# Reshaping a nanobody interface with a Cryobacterium prolyl isomerase

The target was a peptidyl-prolyl cis-trans isomerase from Cryobacterium.

Target sequence: MTDLNSKPEIDFPEGAAPEQLEITDVVVGDGAEATAGATVDVHYLGVEFASGDEFDSSWNRGQSINFPLRSLIAGWQEGIPGMKVGGRRKLVVPPHLAYGPAGSGHRLSGQTLIFVIDLLGVS

Starting nanobody, numbered sequentially rather than by an antibody scheme: EVQLVESGGGLVQPGGSLRLSCTTSTSLLLLLFVGWYRQAPGKQRELVASINSLGKIEYADSMKGRFTISRDNARNTVFLEMNNLTTEDTAVYYCNANLLLRAPKRNNYWGQGTQVTVSS

The predicted pose of the binder on its target:
């Protein structure tokens, strides 16, 4: 049984990094639906695809984030709409939808990233 | 916009120590990554040390054991303690920060730099 009150576990990924955004619903929520223009309240966990190393987590900080989708990386802008509150969604985000190709000046540039996102609210 | 202000550079004799500070205009907990790079004349800018939002620290191999990065979240300040300095450590030291989850328009910021000169 999936426990939505605790930080998700992510297994080390197998195989080649996908070239396109991959979206997988771990849990489909039954609340309000996030639309492309929404502000979302989420818990999330991020790991690097290649190493499996965690690079960020709202769970470890003990506080969700609340931001307009339009201010977030493209993979989130494409991957979160359609989620419903109470849901958990896994995104595998190629570099062009995250922090750009290698050499783009961000420490995570060139990286395919895995996010597990819990939608807590929409406004 | 995030502002980064370095301080603590200066002239020091070989074998000496310096402590650099970088004060940010935003909470360190909102930074995916904050750390120090340096650039010596005629060389490419290189990583010295960094700390991520989870507190995980990375050092360039050549700095291990001599340099220590730390942070004070209450003061929005990151420190670099540099010990056993040699003339090869002479460079401009830059604070760098990467923002958490933000779209690429502005997610990478640099300070103006602070000069460290090691000479007798």
């Amino acid at each position: 049984m999936t426990d939505l009150n605790s930080k998700p576990e992510i297994d080390f990924p197998e195989g080649a990094a996908p070239e396109q955004l991959e979206i997988t619903d771990v849990v489909v929520g039954d609340g309000a639906e996030a639309t492309a223009g929404a502000t979302v309240d989420v818990h999330y966990l991020g790991v690097e695809f290649a190493s499996g190393d965690e690079f960020d987590s709202s769970w470890n900080r003990g506080q969700s984030i609340n931001f307009p989708l339009r201010s977030l990386i493209a993979g989130w802008q494409e991957g979160i709409p359609g989620m419903k509150v109470g849901g958990r969604r896994k995104l595998v985000v190629p570099p062009h939808l995250a922090y750009g190709p290698a050499g783009s000046g961000h420490r995570l540039s060139g990286q395919t990233l895995i996010f597990v996102i819990d939608l807590l609210g929409v406004s | 916009e995030v502002q980064l202000v370095e301080s603590g550079g200066g002239l020091v004799q070989p074998g000496g120590s310096l402590r650099l500070s970088c004060t940010t205009s935003t909470s360190l907990l909102l930074l995916l990554f904050v750390g120090w790079y340096r650039q010596a004349p005629g060389k490419q800018r290189e990583l010295v040390a960094s700390i991520n939002s989870l507190g995980k620290i990375e050092y360039a191999d050549s700095m291990k054991g001599r340099f220590t990065i730390s942070r004070d979240n209450a003061r929005n300040t990151v420190f670099l303690e540099m010990n056993n300095l040699t003339t090869e450590d002479t460079a401009v030291y830059y604070c760098n920060a990467n923002l958490l989850l933000r779209a690429p328009k502005r997610n990478n910021y640099w300070g103006q730099g602070t000069q460290v000169t090691v000479s007798s």

All structures and changes in binding described here were computed, not measured.

## CDR2 and CDR1 beside target R61 and R107

The first mutant examined was S53R, and predicted binding was essentially unaffected. In CDR2, S53 had hydrogen-bonded to target D56. Arginine made this a salt bridge and added hydrogen bonds to target S57 and R61, but it also brought its positive charge close to that of R61. Repulsion may have cancelled the gain, and serine was retained.

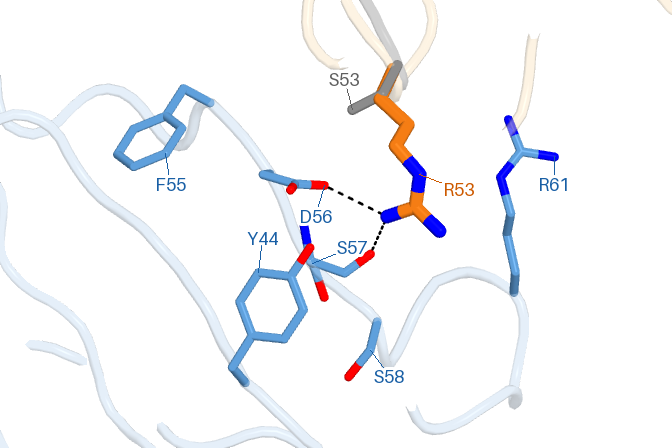
S53R with target D56, S57 and R61, showing the old side chain in gray, the new one in orange and target residues in blue. These views use one predicted model apiece and draw its polar contacts as dashes; the discussion ignores those that don't recur across predictions.

L29F+N52Y pushed predicted binding upward. In CDR1, L29 had only grazed target R61, whereas phenylalanine packed against it. In CDR2, N52 had brushed target F55, whereas tyrosine lay against target R107 and hydrogen-bonded to it. Aromatic rings suit arginine's flat, charged end, so either mutation could have helped. The pair became the best design so far.

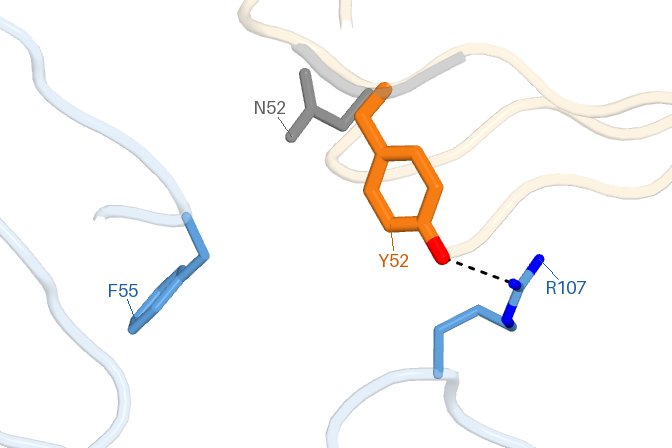
N52Y with target F55 and R107.

## CDR3 along target H106, D56 and S71

According to the model, Y52N+N98L likely had little effect on binding. The restored N52 traded target R107 for packing against F55 and a hydrogen bond to the E54 backbone. In CDR3, N98 had touched target H106 and bonded to the backbone of R107. Leucine lost that bond but nestled among target Y99, H106 and L108. These exchanges may have balanced out, and neither mutation was kept.

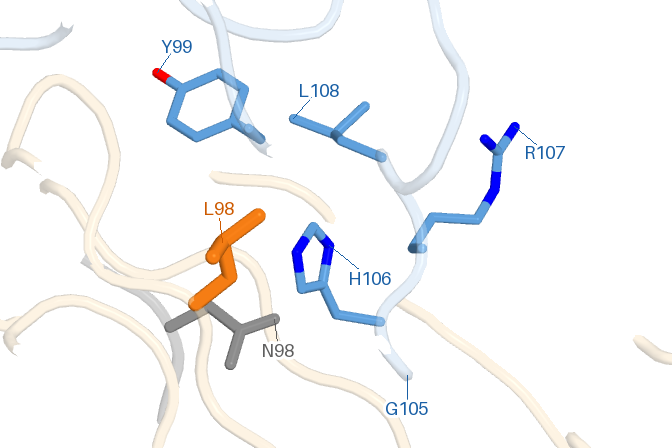
N98L with target Y99, H106, R107 and L108.

In the computational screen, F29D+L100F was predicted to weaken binding greatly. F29 had rested against target R61, and L100 against target D56. The mutant could not be placed reliably on the target, so there were no new contacts to explain the loss or assign it to either mutation. It was discarded.

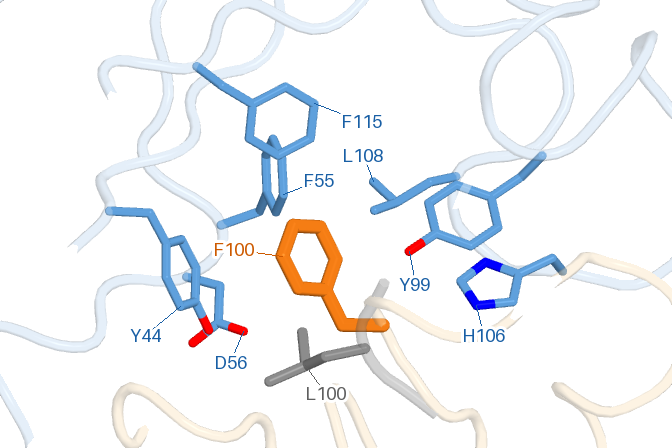
L100F with target Y44, F55, D56 and Y99.

The modelled interaction of N98L+A103R lost much of its strength against the best design so far. Binder A103 had formed a backbone-to-backbone hydrogen bond with target S71, but no trustworthy complex emerged to show what became of it. N98L had been tolerated alongside Y52N, which cast suspicion on the arginine or on this particular pairing. Both mutations were dropped.

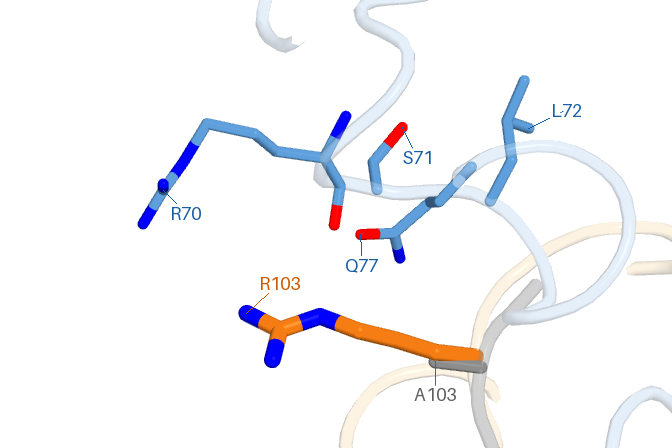
A103R with target R70, S71 and L72.

L100W was examined next, and predicted binding was sharply diminished. The model found no dependable arrangement for this mutant, but the single mutation tied the loss to binder position 100. Tryptophan may have been too bulky for the space that leucine occupied beside target D56, which would also fit the earlier mutant containing L100F. Leucine stayed.

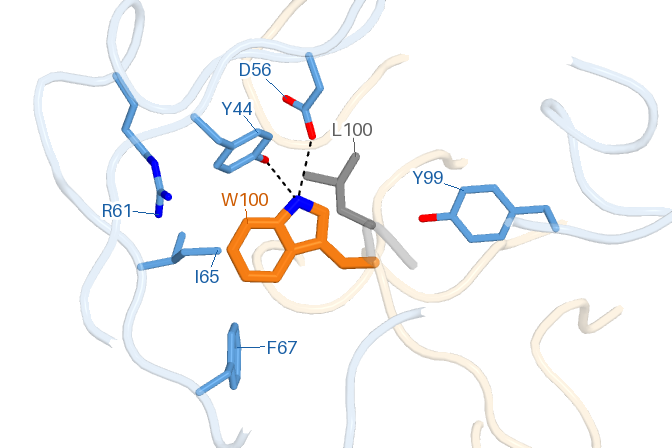
L100W with target Y44, D56, I65 and Y99.

Y52N+N107S moved predicted binding essentially nowhere. Binder N107 had packed against target H106, which the shorter serine scarcely reached. N52 gave up the tyrosine's hold on target R107 and only skimmed E54 and F55. Either the lost contacts mattered little, or new packing by binder L28 and L31 on target F67 compensated. The mutant was not carried forward.

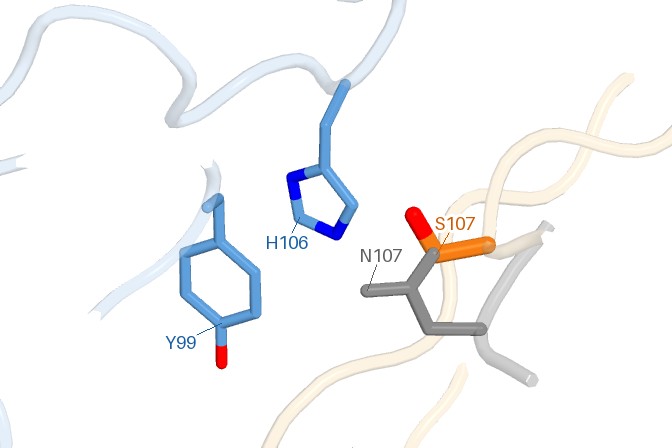
N107S with target Y99 and H106.

## CDR1 and CDR3 around target I65 and F67

By the model's account, L30F likely enhanced binding. L30 had leaned on target F67, whereas phenylalanine reached target R61 and I65, and binder L28 and L31 took over at F67. Binder F33 also gained target F55, while binder F29 and L32 lost packing. The larger ring seemed to settle CDR1 more favorably over this largely hydrophobic patch. L30F joined L29F+N52Y in the best design so far.

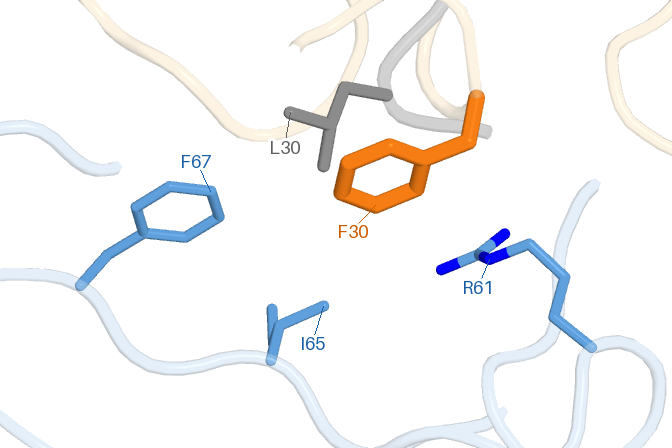
L30F with target R61, I65 and F67.

The screen predicted that L100Y+L101I would weaken binding severely. Binder L101 had sat in an aromatic pocket formed by target Y44, W76 and F115. Isoleucine, which branches closer to the backbone, lost F115 and the backbone hydrogen bond to target Y99, while picking up I65, F67 and L72. Binder Y100 touched more of the target than leucine had, adding F55, H106 and L108, but CDR1 lost packing. A poorer pocket fit, crowding by the tyrosine or both could have been responsible, and the pair was rejected.

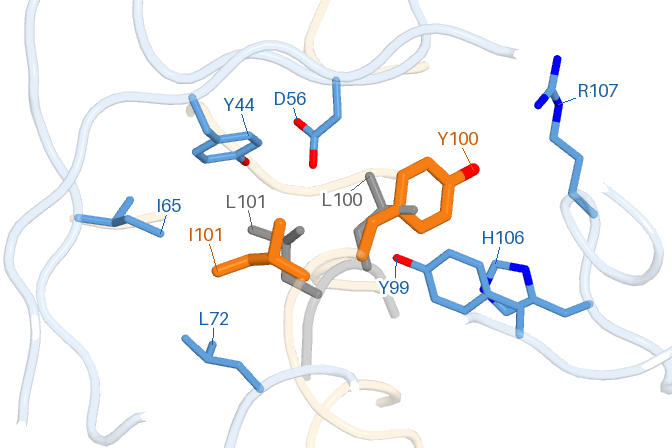
L100Y+L101I with target Y44, D56, I65, L72 and Y99.

## The rim of the aromatic pocket

With A103R alone, the computed interaction lost strength against the best design so far. Arginine preserved alanine's backbone bond to target S71 and its packing against L72, and added a hydrogen bond to the target R70 backbone. Elsewhere, however, the salt bridge between binder K56 and target D53 disappeared. That loss, or the cost of ordering a long side chain, may have outweighed the new bond. Alanine was retained.

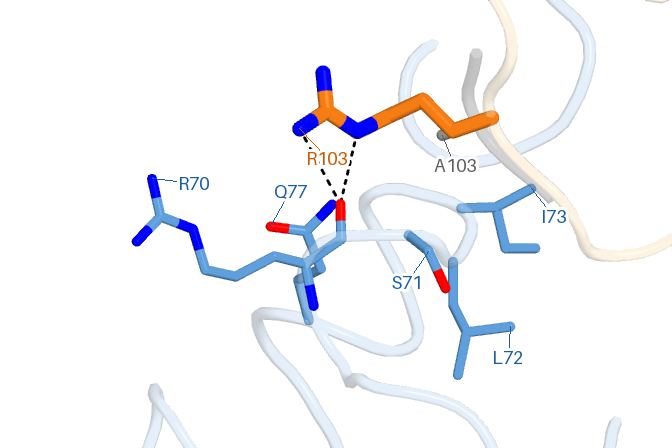
A103R with target R70, S71, L72 and I73.

When Y52V+N107L was examined, predicted binding was greatly diminished. In the best design so far, Y52 only brushed target E48 and R107, and valine made no lasting contact there. Leucine at binder position 107 kept target H106 and added Y99 and S104. These contacts did not explain so large a loss. The mutant was set aside.

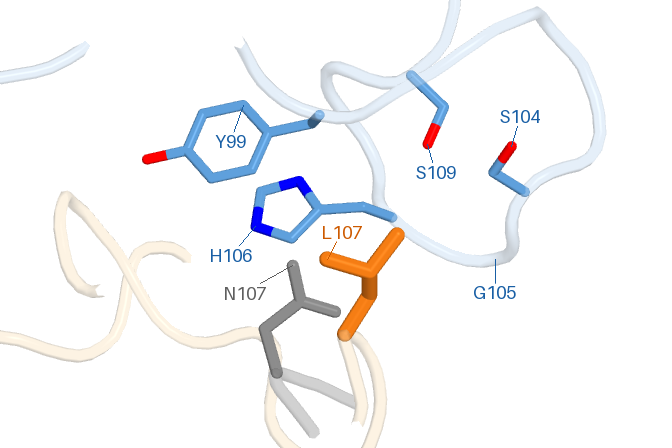
N107L with target Y99, S104 and H106.

Y52N+L100I pushed modelled binding upward. Isoleucine kept leucine's contact with target D56 and added packing against Y99, while binder position 52 merely exchanged one glancing contact for another. Binder F30 also gained target F67, and binder S53 and L54 gained contacts with target F55. A compact aliphatic side chain may have fitted position 100 better than the aromatic ones had, although its effect was not separated from that of restoring N52. Both mutations entered the best design so far.

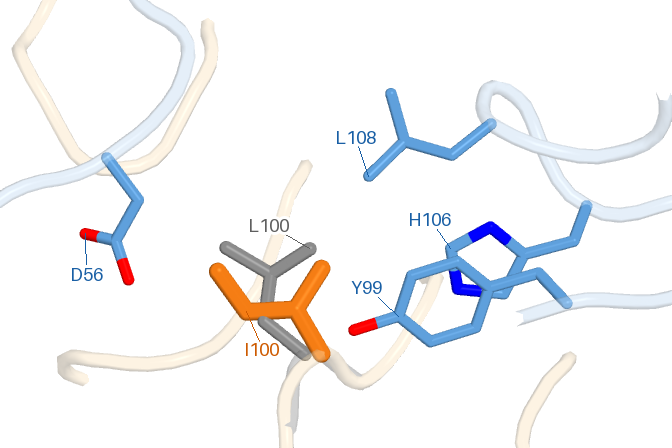
L100I with target D56, Y99, H106 and L108.

The model indicated that R102E likely diminished binding by a wide margin. Binder R102 had lain against target F67 and hydrogen-bonded to both the side chain and the backbone of S71. Glutamate kept the packing but lost both bonds. It is shorter and cannot donate hydrogen bonds as arginine does, which plausibly loosened this part of CDR3. Arginine stayed.

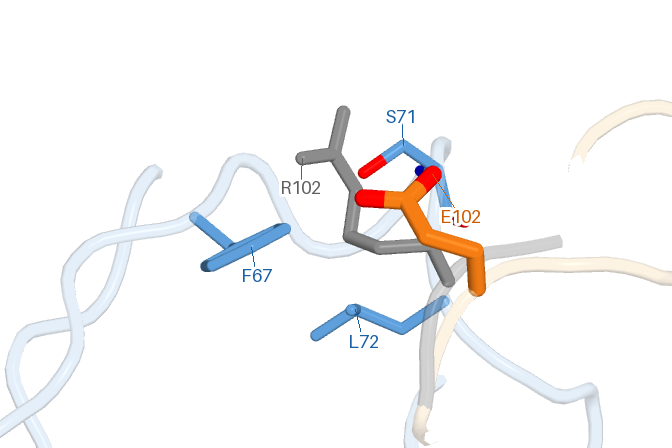
R102E with target F67, S71 and L72.

## The pocket and the target's H106–R107 loop

In the screen, S50T+L101P was predicted to weaken binding drastically. Binder S50 had hydrogen-bonded to target R107, whereas threonine found no stable partner. Proline kept the backbone bond to target I73 and touched I65 and W76, but lost Y44, F115 and the bond to Y99. Its small, rigid ring probably underfilled the pocket, though S50T may have shared the blame. Neither mutation was kept.

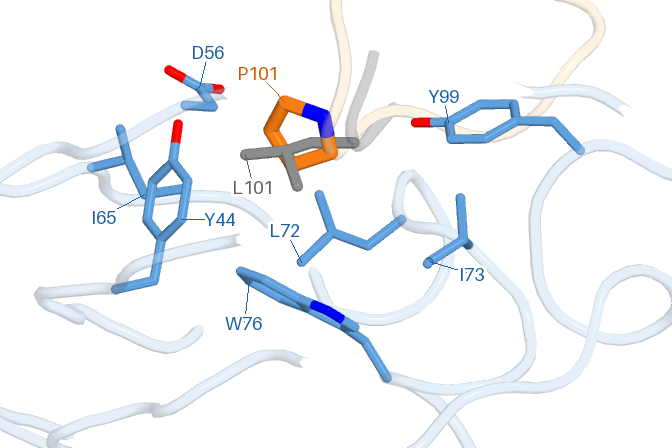
L101P with target Y44, I65, I73, W76 and Y99.

The predicted interaction of E58Y+L99I fell far below that of the best design so far. Binder E58 had formed a salt bridge with target R107, which neutral tyrosine could not replace. The backbone of binder L99 had bonded to target H106, and that link vanished too, perhaps because isoleucine altered the loop's shape. Neither new residue held a consistent contact with the target, and either loss could have mattered. The pair was dropped.

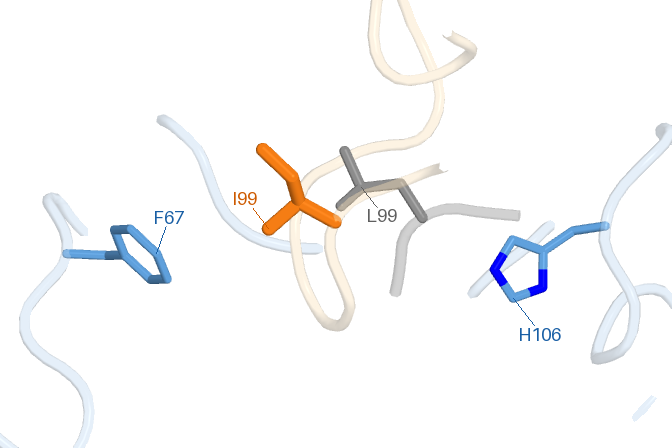
L99I with target F67 and H106.

N98K was then examined, and computed binding was much diminished. Lysine still packed against target H106 and R107 but lacked asparagine's hydrogen bond to the R107 backbone. That alone seemed an incomplete explanation, since Y52N+N98L had lost the same bond without evident cost. Placing a long, positively charged side chain beside target R107 may have been the greater problem. Asparagine was retained.

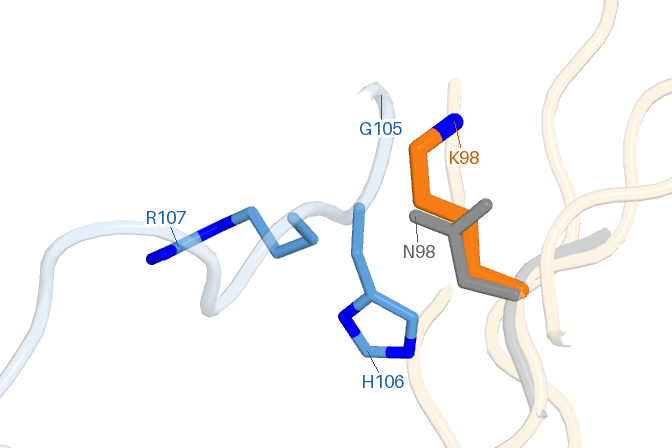
N98K with target G105, H106 and R107.

## The interface as a whole

The best design overall was L29F+L30F+L100I, with position 52 back at its original asparagine. It was predicted to bind far better than the starting nanobody, and its interface was modelled with confidence.

Final sequence: EVQLVESGGGLVQPGGSLRLSCTTSTSLFFLLFVGWYRQAPGKQRELVASINSLGKIEYADSMKGRFTISRDNARNTVFLEMNNLTTEDTAVYYCNANLILRAPKRNNYWGQGTQVTVSS

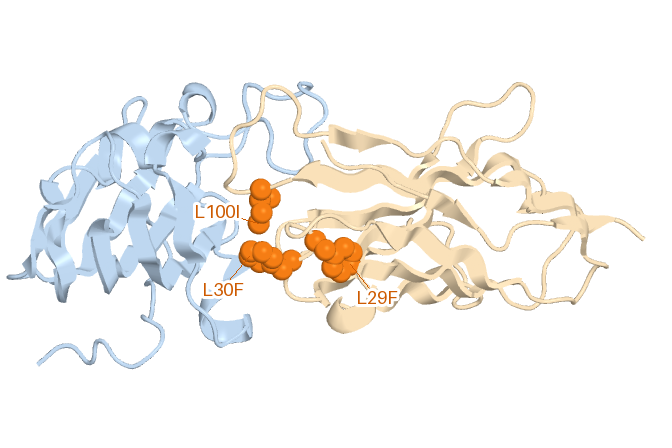
The whole final complex, with the target in pale blue, the binder in pale orange and the side chains changed by L29F+L30F+L100I as orange spheres.

The predictions favored a CDR3 anchored by leucine at 101 in the pocket of target Y44, W76 and F115, with a compact aliphatic residue such as isoleucine at 100. Around this anchor, they favored arginine at 102 to bond with target S71, a small alanine at 103 and an uncharged residue at 98. In CDR1, phenylalanine at 30 was preferred for covering target R61, I65 and F67, supported by binder L28 and L31. F29 was carried along but no longer packed against the target. CDR2 kept its polar pairings, with S50 and E58 facing target R107, S53 facing target D56 and K56 facing target D53.

The predictions argued against tryptophan at binder position 100, and probably other aromatic residues there, as well as glutamate at 102, arginine at 103 and lysine at 98. Replacing binder L101, S50 or E58 also looked risky, as did L99I and Y52V+N107L, although that evidence came only from paired mutations. Added contacts alone did not ensure better predicted binding, and the favored designs all kept the pocket leucine and its surrounding polar anchors.